Engineer: The target is 2,4-dihydroxyhept-2-ene-1,7-dioic acid aldolase from Rhizobium sp. Root1204: MREATTRFATENGQKYLTQLCKHFAHKIDVTQSGDQGELRFSCGTGYLKAKSDGLHIRVLSPDDTNLNDTKSVIEDHLLRFAFRENAGPLVWYPVGSATVNFLEDKDDQD

The starting nanobody, numbered sequentially like the target, is: QVQLVESGGALVQPGGSLRLSCAASGFTVSTVNMRWYRQAPGKEREWVAGMIKDVGFASYEDSVKGRFTISRDDARNTVYLQMNSLKPEDTAVYYCNVYLGIDYWGQGTQVTVSS

Here is the predicted structure of the unmutated complex.
Amino acid sequence: MREATTRFATENGQKYLTQLCKHFAHKIDVTQSGDQGELRFSCGTGYLKAKSDGLHIRVLSPDDTNLNDTKSVIEDHLLRFAFRENAGPLVWYPVGSATVNFLEDKDDQD
Amino acid sequence: QVQLVESGGALVQPGGSLRLSCAASGFTVSTVNMRWYRQAPGKEREWVAGMIKDVGFASYEDSVKGRFTISRDDARNTVYLQMNSLKPEDTAVYYCNVYLGIDYWGQGTQVTVSS
């Protein structure tokens, strides 16, 4: 499994979380619970969390080709919804296996 | 049984156009995510474009946006890459790709953009 994370800095994280979940709900398996969301694409899963400092996004995919697809679909739609914020491309951070396990436990469920 | 065969690569002048084809067998292109990659001499293989079946979404690497278009012909079980406004930096071997538990690649087709 390959993993990457990003944060879209915004005061509107909850708004964009809801927009993304609503947009994809007709096409894929989507779960939203409060400030958290899950987008289950065939290429991978996006985990979204709205915090005070923005929309936090974690993507998990079987390999790099699928990971790139999953990042691309989420980023493109987010930036379209957020066009008024004039944001540039997201910066994605790959996650190392040892470090990833601890951070995922802390952030993953909440 | 899974096979991908790319074709359509050629020598073209800067500003020219080409359409690449990826004929697939052993699976149905409409049921999976299909991708194009390219590899220039001495470089790593890089992603160019992808098509995500779930949402009918096509995505592109920044340097090819607005110039390249990925598409699909389900009757021919074939994926295309339309390449317009070609530049010398687009010179590479182009590969189509599918993930079916492992990554499958075609043999590639050479695109050369040179005056």
């Amino acid at each position: 499994m390959r993993e990457a994370t990003t944060r879209f800095a915004t005061e509107n994280g909850q708004k964009y979380l809801t927009q993304l979940c609503k947009h994809f709900a007709h096409k894929i398996d989507v779960t939203q619970s409060g400030d958290q969301g899950e987008l289950r694409f065939s290429c991978g899963t996006g985990y979204l969390k709205a915090k005070s400092d923005g929309l936090h996004i974690r993507v998990l995919s079987p390999d790099d080709t699928n990971l790139n697809d999953t990042k691309s679909v989420i980023e493109d739609h987010l930036l379209r919804f957020a066009f008024r914020e004039n944001a540039g491309p997201l910066v994605w951070y790959p996650v190392g296996s040892a470090t990833v396990n601890f951070l995922e436990d802390k952030d993953d469920q909440d | 049984q899974v096979q991908l065969v790319e074709s359509g690569g050629a020598l073209v002048q800067p500003g020219g156009s080409l359409r690449l084809s990826c004929a697939a067998s052993g699976f149905t292109v409409s049921t999976v995510n299909m991708r194009w990659y390219r590899q220039a001499p001495g470089k790593e293989r890089e992603w160019v474009a992808g098509m995500i079946k779930d949402v009918g979404f096509a995505s592109y690497e920044d340097s090819v946006k607005g110039r390249f278009t990925i598409s699909r012909d389900d009757a021919r079980n074939t994926v295309y890459l339309q390449m317009n406004s070609l530049k010398p930096e687009d010179t590479a071997v182009y590969y189509c790709n599918v993930y079916l538990g492992i990554d499958y690649w075609g043999q590639g087709t050479q695109v050369t953009v040179s005056s």

Analyst: All structures and binding outcomes here are computed predictions, with nothing measured experimentally.

Engineer: What happens with Asp54 to Glu and Val55 to Ile, in the binder's CDR2?

Analyst: Computed binding goes down sharply. In the starting design, Asp54 hydrogen-bonds to the target's Ser42, including its backbone, while Val55 rests against target Phe24, Lys27 and Phe41. Enlarging both may crowd the loop, but the mutant has no reliable placement to confirm that.

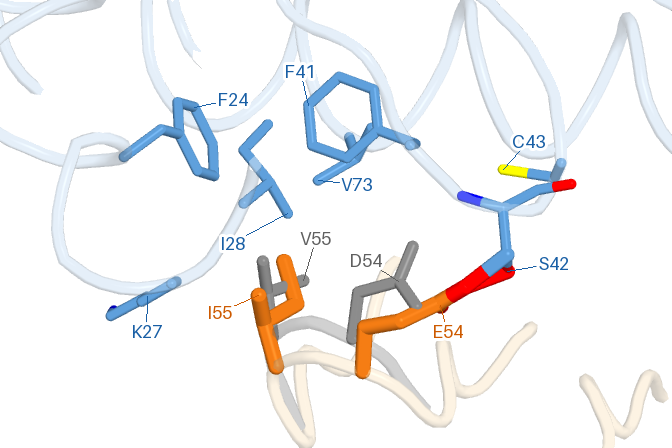
Asp54 to Glu and Val55 to Ile near target Phe24, Lys27, Phe41 and Ser42, with old side chains gray, new ones orange and target residues blue. In every panel, a dashed line is a polar contact in that particular model; the text counts only contacts that most of the models share.

Engineer: And Ile52 to Val with Ser59 to Gln, also in CDR2?

Analyst: That mutant is far inferior by the score and cannot be docked with confidence. Ile52 lies against the target's Cys43, Asp69 and Val73, whereas Ser59 only grazes target Ser72. Valine may leave a gap, or glutamine may intrude.

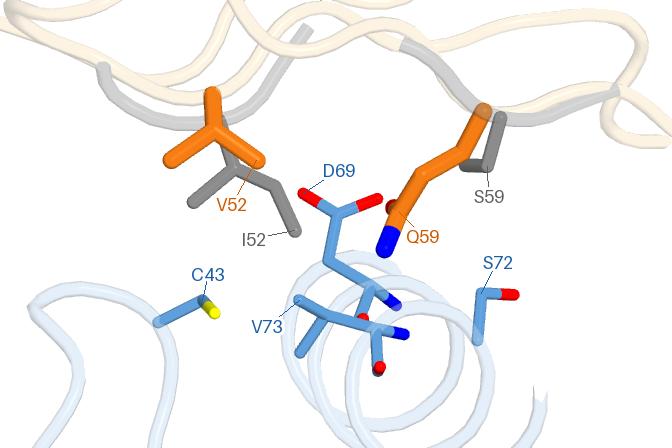
Ile52 to Val and Ser59 to Gln, overlaid on the earlier pose near target Cys43, Asp69, Ser72 and Val73.

Engineer: What about Arg35 to Val in CDR1, with Asp54 to Gly?

Analyst: The pair is predicted to be very harmful, leaving the binding mode uncertain. Arg35 forms a salt bridge with the target's Asp69 and a hydrogen bond to its Asn66. Valine can make neither, and glycine has no side chain to offer target Ser42, so polar anchors are probably lost in both loops.

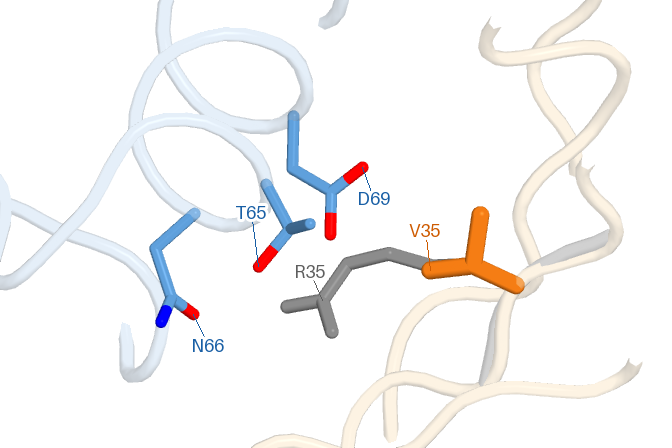
Arg35 to Val, overlaid on the earlier pose beside target Thr65, Asn66 and Asp69.

Engineer: Suppose CDR2 takes Asp54 to Trp and Phe57 to Val.

Analyst: The modelled interface deteriorates badly, with no dependable pose. Phe57 covers the target's helical Ser72, Val73, Asp76 and His77, and valine would reach less of that surface. Tryptophan puts a bulky ring where an acid bonds to target Ser42. Either could be responsible.

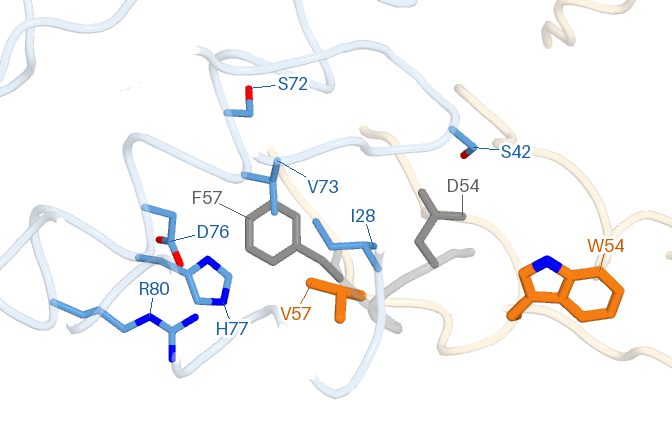
Asp54 to Trp and Phe57 to Val, overlaid on the earlier pose near target Ser42, Val73, Asp76 and His77.

Engineer: How does Asp54 to Trp fare with Val55 to Asp and, in CDR3, Asn97 to Gly?

Analyst: Computed binding falls steeply, and no convincing complex emerges. Besides removing the acid at 54, this puts a charge against the target's Phe24 and Phe41, which is probably costly. Asn97 only brushes target Thr65, though glycine could loosen the binder's loop.

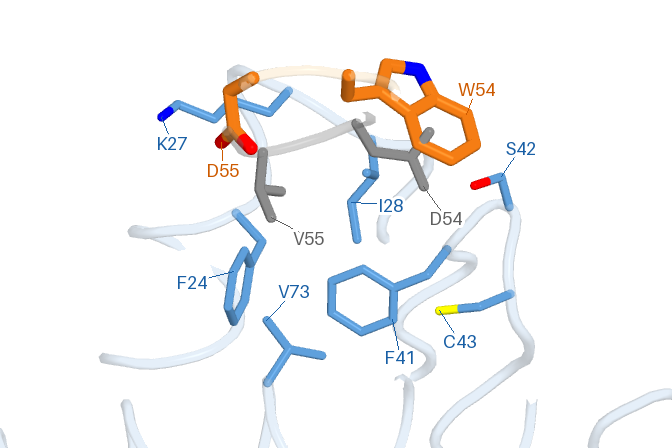
Asp54 to Trp and Val55 to Asp, overlaid on the earlier pose near target Phe24, Lys27, Phe41 and Ser42.

Engineer: What of Arg35 to Asp with Tyr99 to Arg in CDR3?

Analyst: They are computed to be strongly unfavorable, and the placement becomes unreliable. Aspartate at 35 would face the target's Asp69, plausibly turning attraction into repulsion. The binder also gives up the tyrosine ring that lies against target Pro62, Asp63 and Asn66.

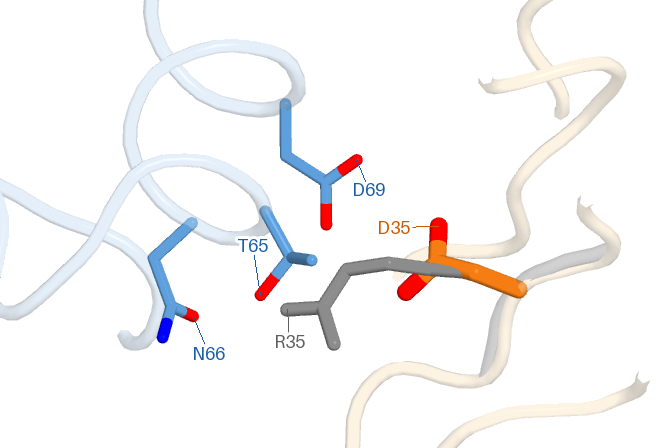
Arg35 to Asp, overlaid on the earlier pose beside target Thr65, Asn66 and Asp69.

Engineer: And Arg35 to Phe with Ile52 to His?

Analyst: By the score this is much inferior, with no trustworthy pose. Both original residues touch the target's Asp69. Phenylalanine cannot replace the salt bridge, and histidine may be too polar beside target Val73. The starting design remains the running best.

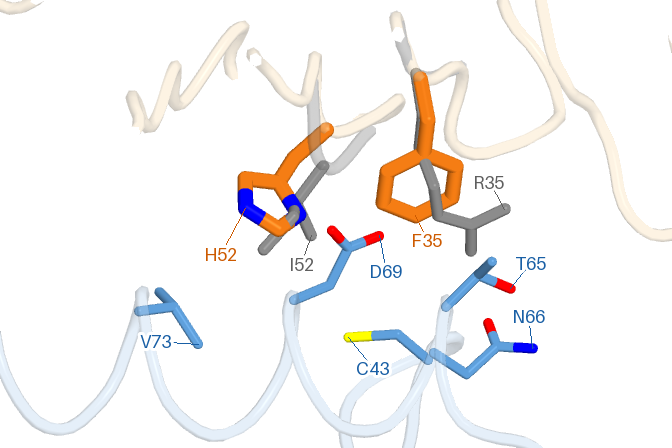
Arg35 to Phe and Ile52 to His, overlaid on the earlier pose near target Asn66, Asp69 and Val73.

Engineer: What does Val55 to Ile do alongside Asp103 to Asn in CDR3?

Analyst: Computed binding goes up greatly, making this the running best. Asp103 sits close to the target's Asp63, a like charge. Neutral Asn103 hydrogen-bonds to that aspartate and keeps the bond to target Thr65. Ile55 retains target Phe24 and Lys27 but slips from Phe41, and binder Tyr99 loses target Asn66. Relief of repulsion is the likeliest explanation, although neither mutation is tested alone.

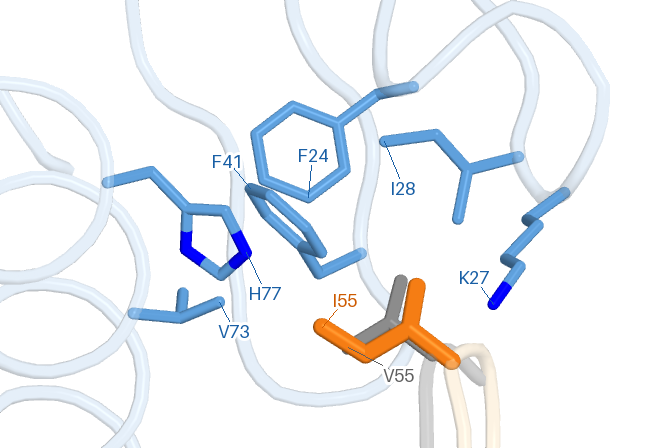
Val55 to Ile near target Phe24, Lys27 and Phe41.

Engineer: From there, what about Lys53 to Pro and Asp54 to Glu in CDR2?

Analyst: The modelled interface improves, and both carry into the running best. Lys53 only skims the target's Ser42, and proline makes no lasting contact. Glu54 keeps the hydrogen bonds to Ser42 while losing touch with target Ile28, and the binder's Ile55 gains target Val73. Glu54 with Ile55 scores poorly in the starting background, so context matters: proline may shape the loop for them, or Asn103 may compensate.

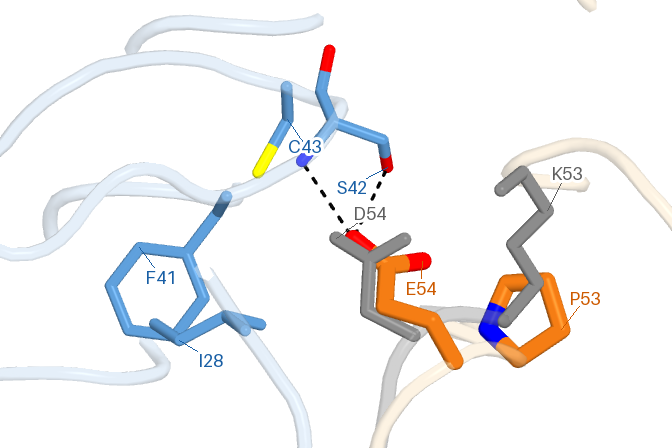
Lys53 to Pro and Asp54 to Glu near target Ile28, Phe41 and Ser42.

Engineer: What if CDR2 then takes Ile52 to Phe, Ile55 to Val and Phe57 to Ala?

Analyst: The combination is predicted to be helpful and becomes the running best. Phe52 keeps the target's Asp69 and Val73 but not Cys43. Val55 holds target Phe24, Lys27 and Phe41 without reaching Val73, and Ala57 just grazes target His77. Elsewhere, binder Asn33 switches its hydrogen bond from target Ser42 to Asp69, binder Trp47 gains target Ser72, and binder Tyr99 leaves target Pro62. Those losses make the gain hard to explain; perhaps moving the ring from 57 to 52 seats the binder better.

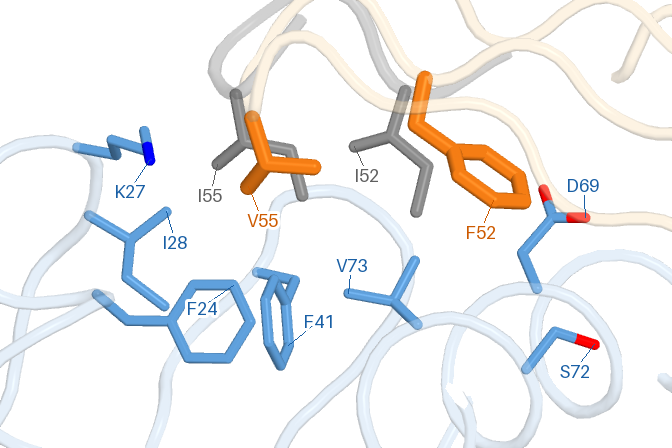
Ile52 to Phe and Ile55 to Val near target Phe24, Phe41, Asp69 and Val73.

Engineer: How about Phe52 to Ile and Glu54 to Asp?

Analyst: Computed binding drops a long way, and the pose becomes doubtful. Phe52 meets the target's Asp69 and Val73, and Glu54 by now reaches target Ile28 and Phe41 as well as Ser42. Both replacements are starting residues, but with Pro53 and Ala57 present, the smaller side chains may no longer fill the interface.

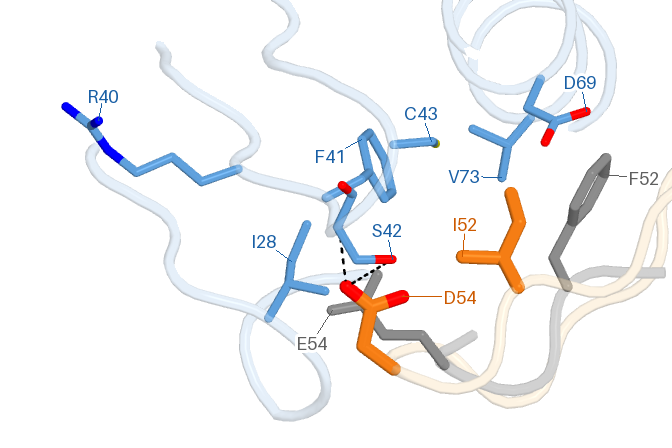
Phe52 to Ile and Glu54 to Asp near target Phe41, Ser42, Asp69 and Val73.

Engineer: And Asn33 to Met in CDR1, with Phe52 to Arg?

Analyst: That is computed to be highly unfavorable, without a settled pose. Methionine cannot reproduce Asn33's hydrogen bond to the target's Asp69. Arginine might pair with that acid, but it would also put a charge beside target Val73, where the ring lies.

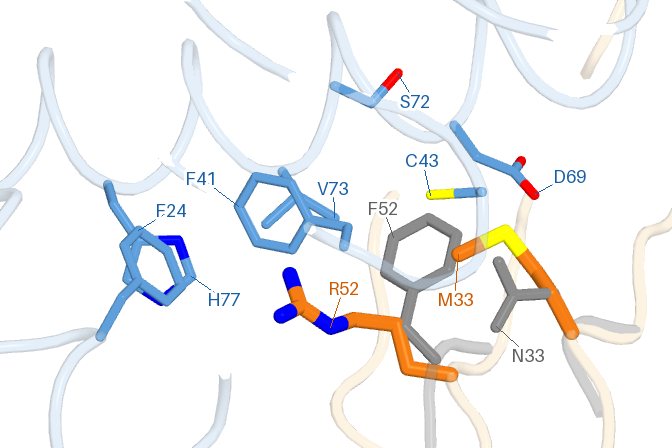
Asn33 to Met and Phe52 to Arg, overlaid on the earlier pose near target Asp69 and Val73.

Engineer: What comes of Arg35 to Leu with Tyr99 to Asp?

Analyst: The modelled interface deteriorates severely, and no clear docking survives. Leucine forfeits arginine's salt bridge to the target's Asp69 and its hydrogen bonds to Thr65 and Asn66. Aspartate replaces a ring lying against target Asp63, probably bringing like charges together.

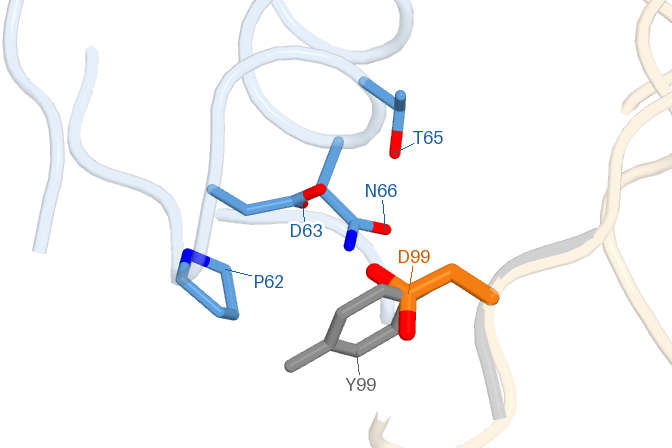
Tyr99 to Asp, overlaid on the earlier pose near target Pro62, Asp63 and Asn66.

Engineer: Consider Asn33 to Arg, Glu54 to Tyr and Ser59 to Asp.

Analyst: Together they are predicted to be very harmful, with the placement uncertain. The original residues hydrogen-bond to the target's Asp69, Ser42 and Asp76, respectively. Arginine and tyrosine may be too large to preserve those bonds, and Asp59 would likely repel target Asp76.

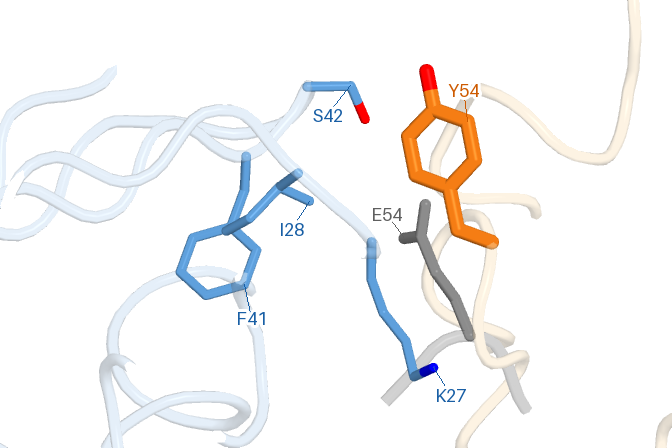
Glu54 to Tyr near target Lys27, Ile28, Phe41 and Ser42.

Engineer: What about Glu54 to Thr with Asn97 to Tyr?

Analyst: This mutant is far inferior by the score and lacks a credible pose. Threonine is uncharged and may fall short of the target's Ser42, which glutamate reaches. Tyrosine adds considerable bulk where Asn97 lightly meets target Thr65, so crowding is also possible.

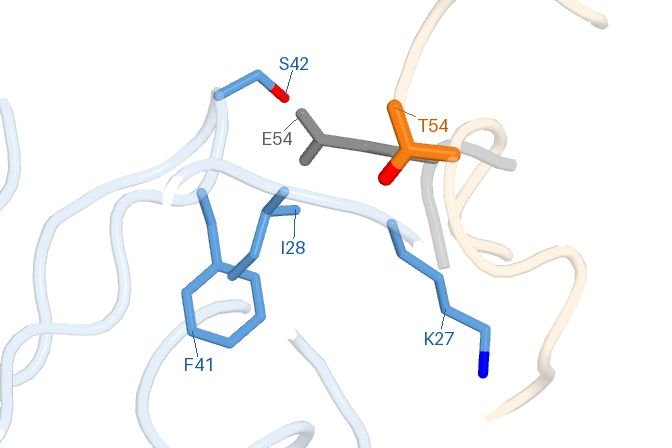
Glu54 to Thr, overlaid on the earlier pose near target Ile28, Phe41 and Ser42.

Engineer: And Gly56 to Asp in CDR2, with Ile102 to Arg and Asn103 to Ser in CDR3?

Analyst: The set is predicted to be harmless, scoring about level, so the running best stands. Asp56 comes just within reach of the target's Lys27, and position 102 has no persistent contact either way. Ser103 gives up the hydrogen bonds to target Asp63 and Thr65. That suggests avoiding an acid at 103 matters more than those bonds, unless the other mutations offset the loss.

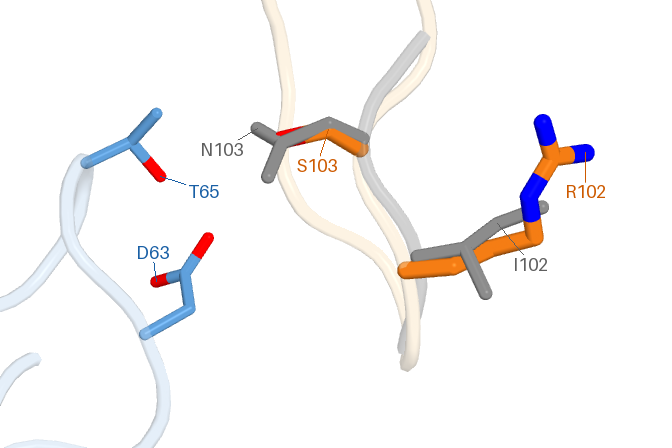
Ile102 to Arg and Asn103 to Ser, with target Asp63 and Thr65.

Engineer: How does Arg35 to Leu fare with Tyr99 to Pro?

Analyst: Computed binding goes down heavily, and the complex cannot be placed reliably. Leucine again removes the charge facing the target's Asp69. Proline takes away the ring against target Asp63 and Asn66 and may bend CDR3. Their separate costs are unknown.

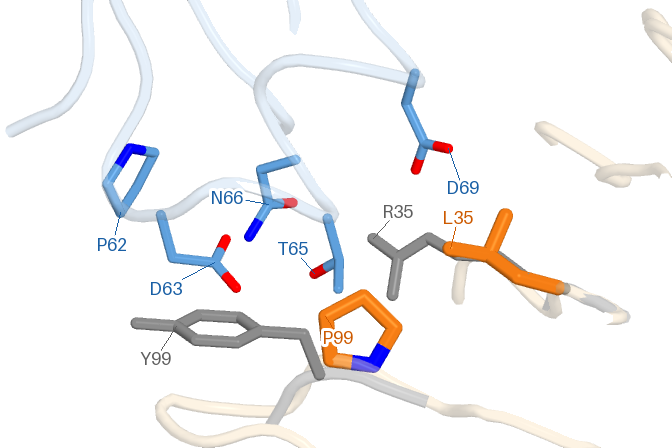
Arg35 to Leu and Tyr99 to Pro, overlaid on the earlier pose near target Asp63, Asn66 and Asp69.

Engineer: Which design is best overall?

Analyst: The one carrying Ile52 to Phe, Lys53 to Pro, Asp54 to Glu, Phe57 to Ala and Asp103 to Asn. It is far superior to the start by the score, with a confidently predicted interface: QVQLVESGGALVQPGGSLRLSCAASGFTVSTVNMRWYRQAPGKEREWVAGMFPEVGAASYEDSVKGRFTISRDDARNTVYLQMNSLKPEDTAVYYCNVYLGINYWGQGTQVTVSS

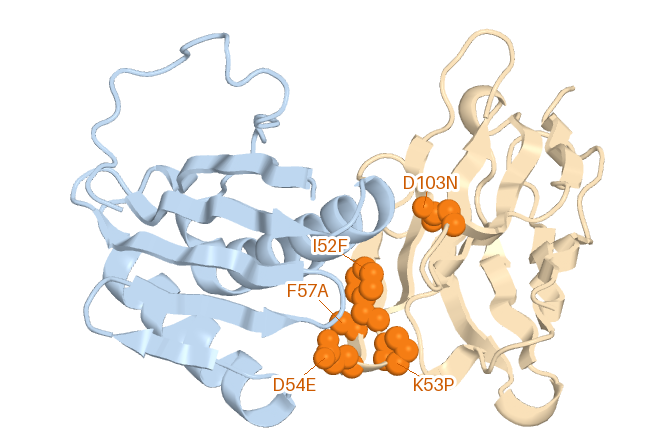
The whole final complex, with the target pale blue, the binder pale orange and side chains that differ from the start as orange spheres.

Engineer: So what does this target want from a binder?

Analyst: The predictions favor positive or neutral polar partners for its acidic surface. Binder Arg35 and Asn33 engage target Asp69, Ser59 and framework Lys65 engage target Asp76, and Tyr99 and a neutral residue at 103 face target Asp63. In CDR2, they favor an acid at 54 bonding to target Ser42, a compact hydrophobic residue at 55 against target Phe24 and Phe41, and a hydrophobic one at 52 against target Val73. Alongside Pro53 and Ala57, the preferred combination is Phe52, Glu54 and Val55.

They disfavor replacing Arg35 or Tyr99, removing the acid at 54, placing acids opposite the target's aspartates, and putting charge at 52 or 55. Because every mutant combines mutations, these preferences are inferences, and CDR2 residues are best chosen together.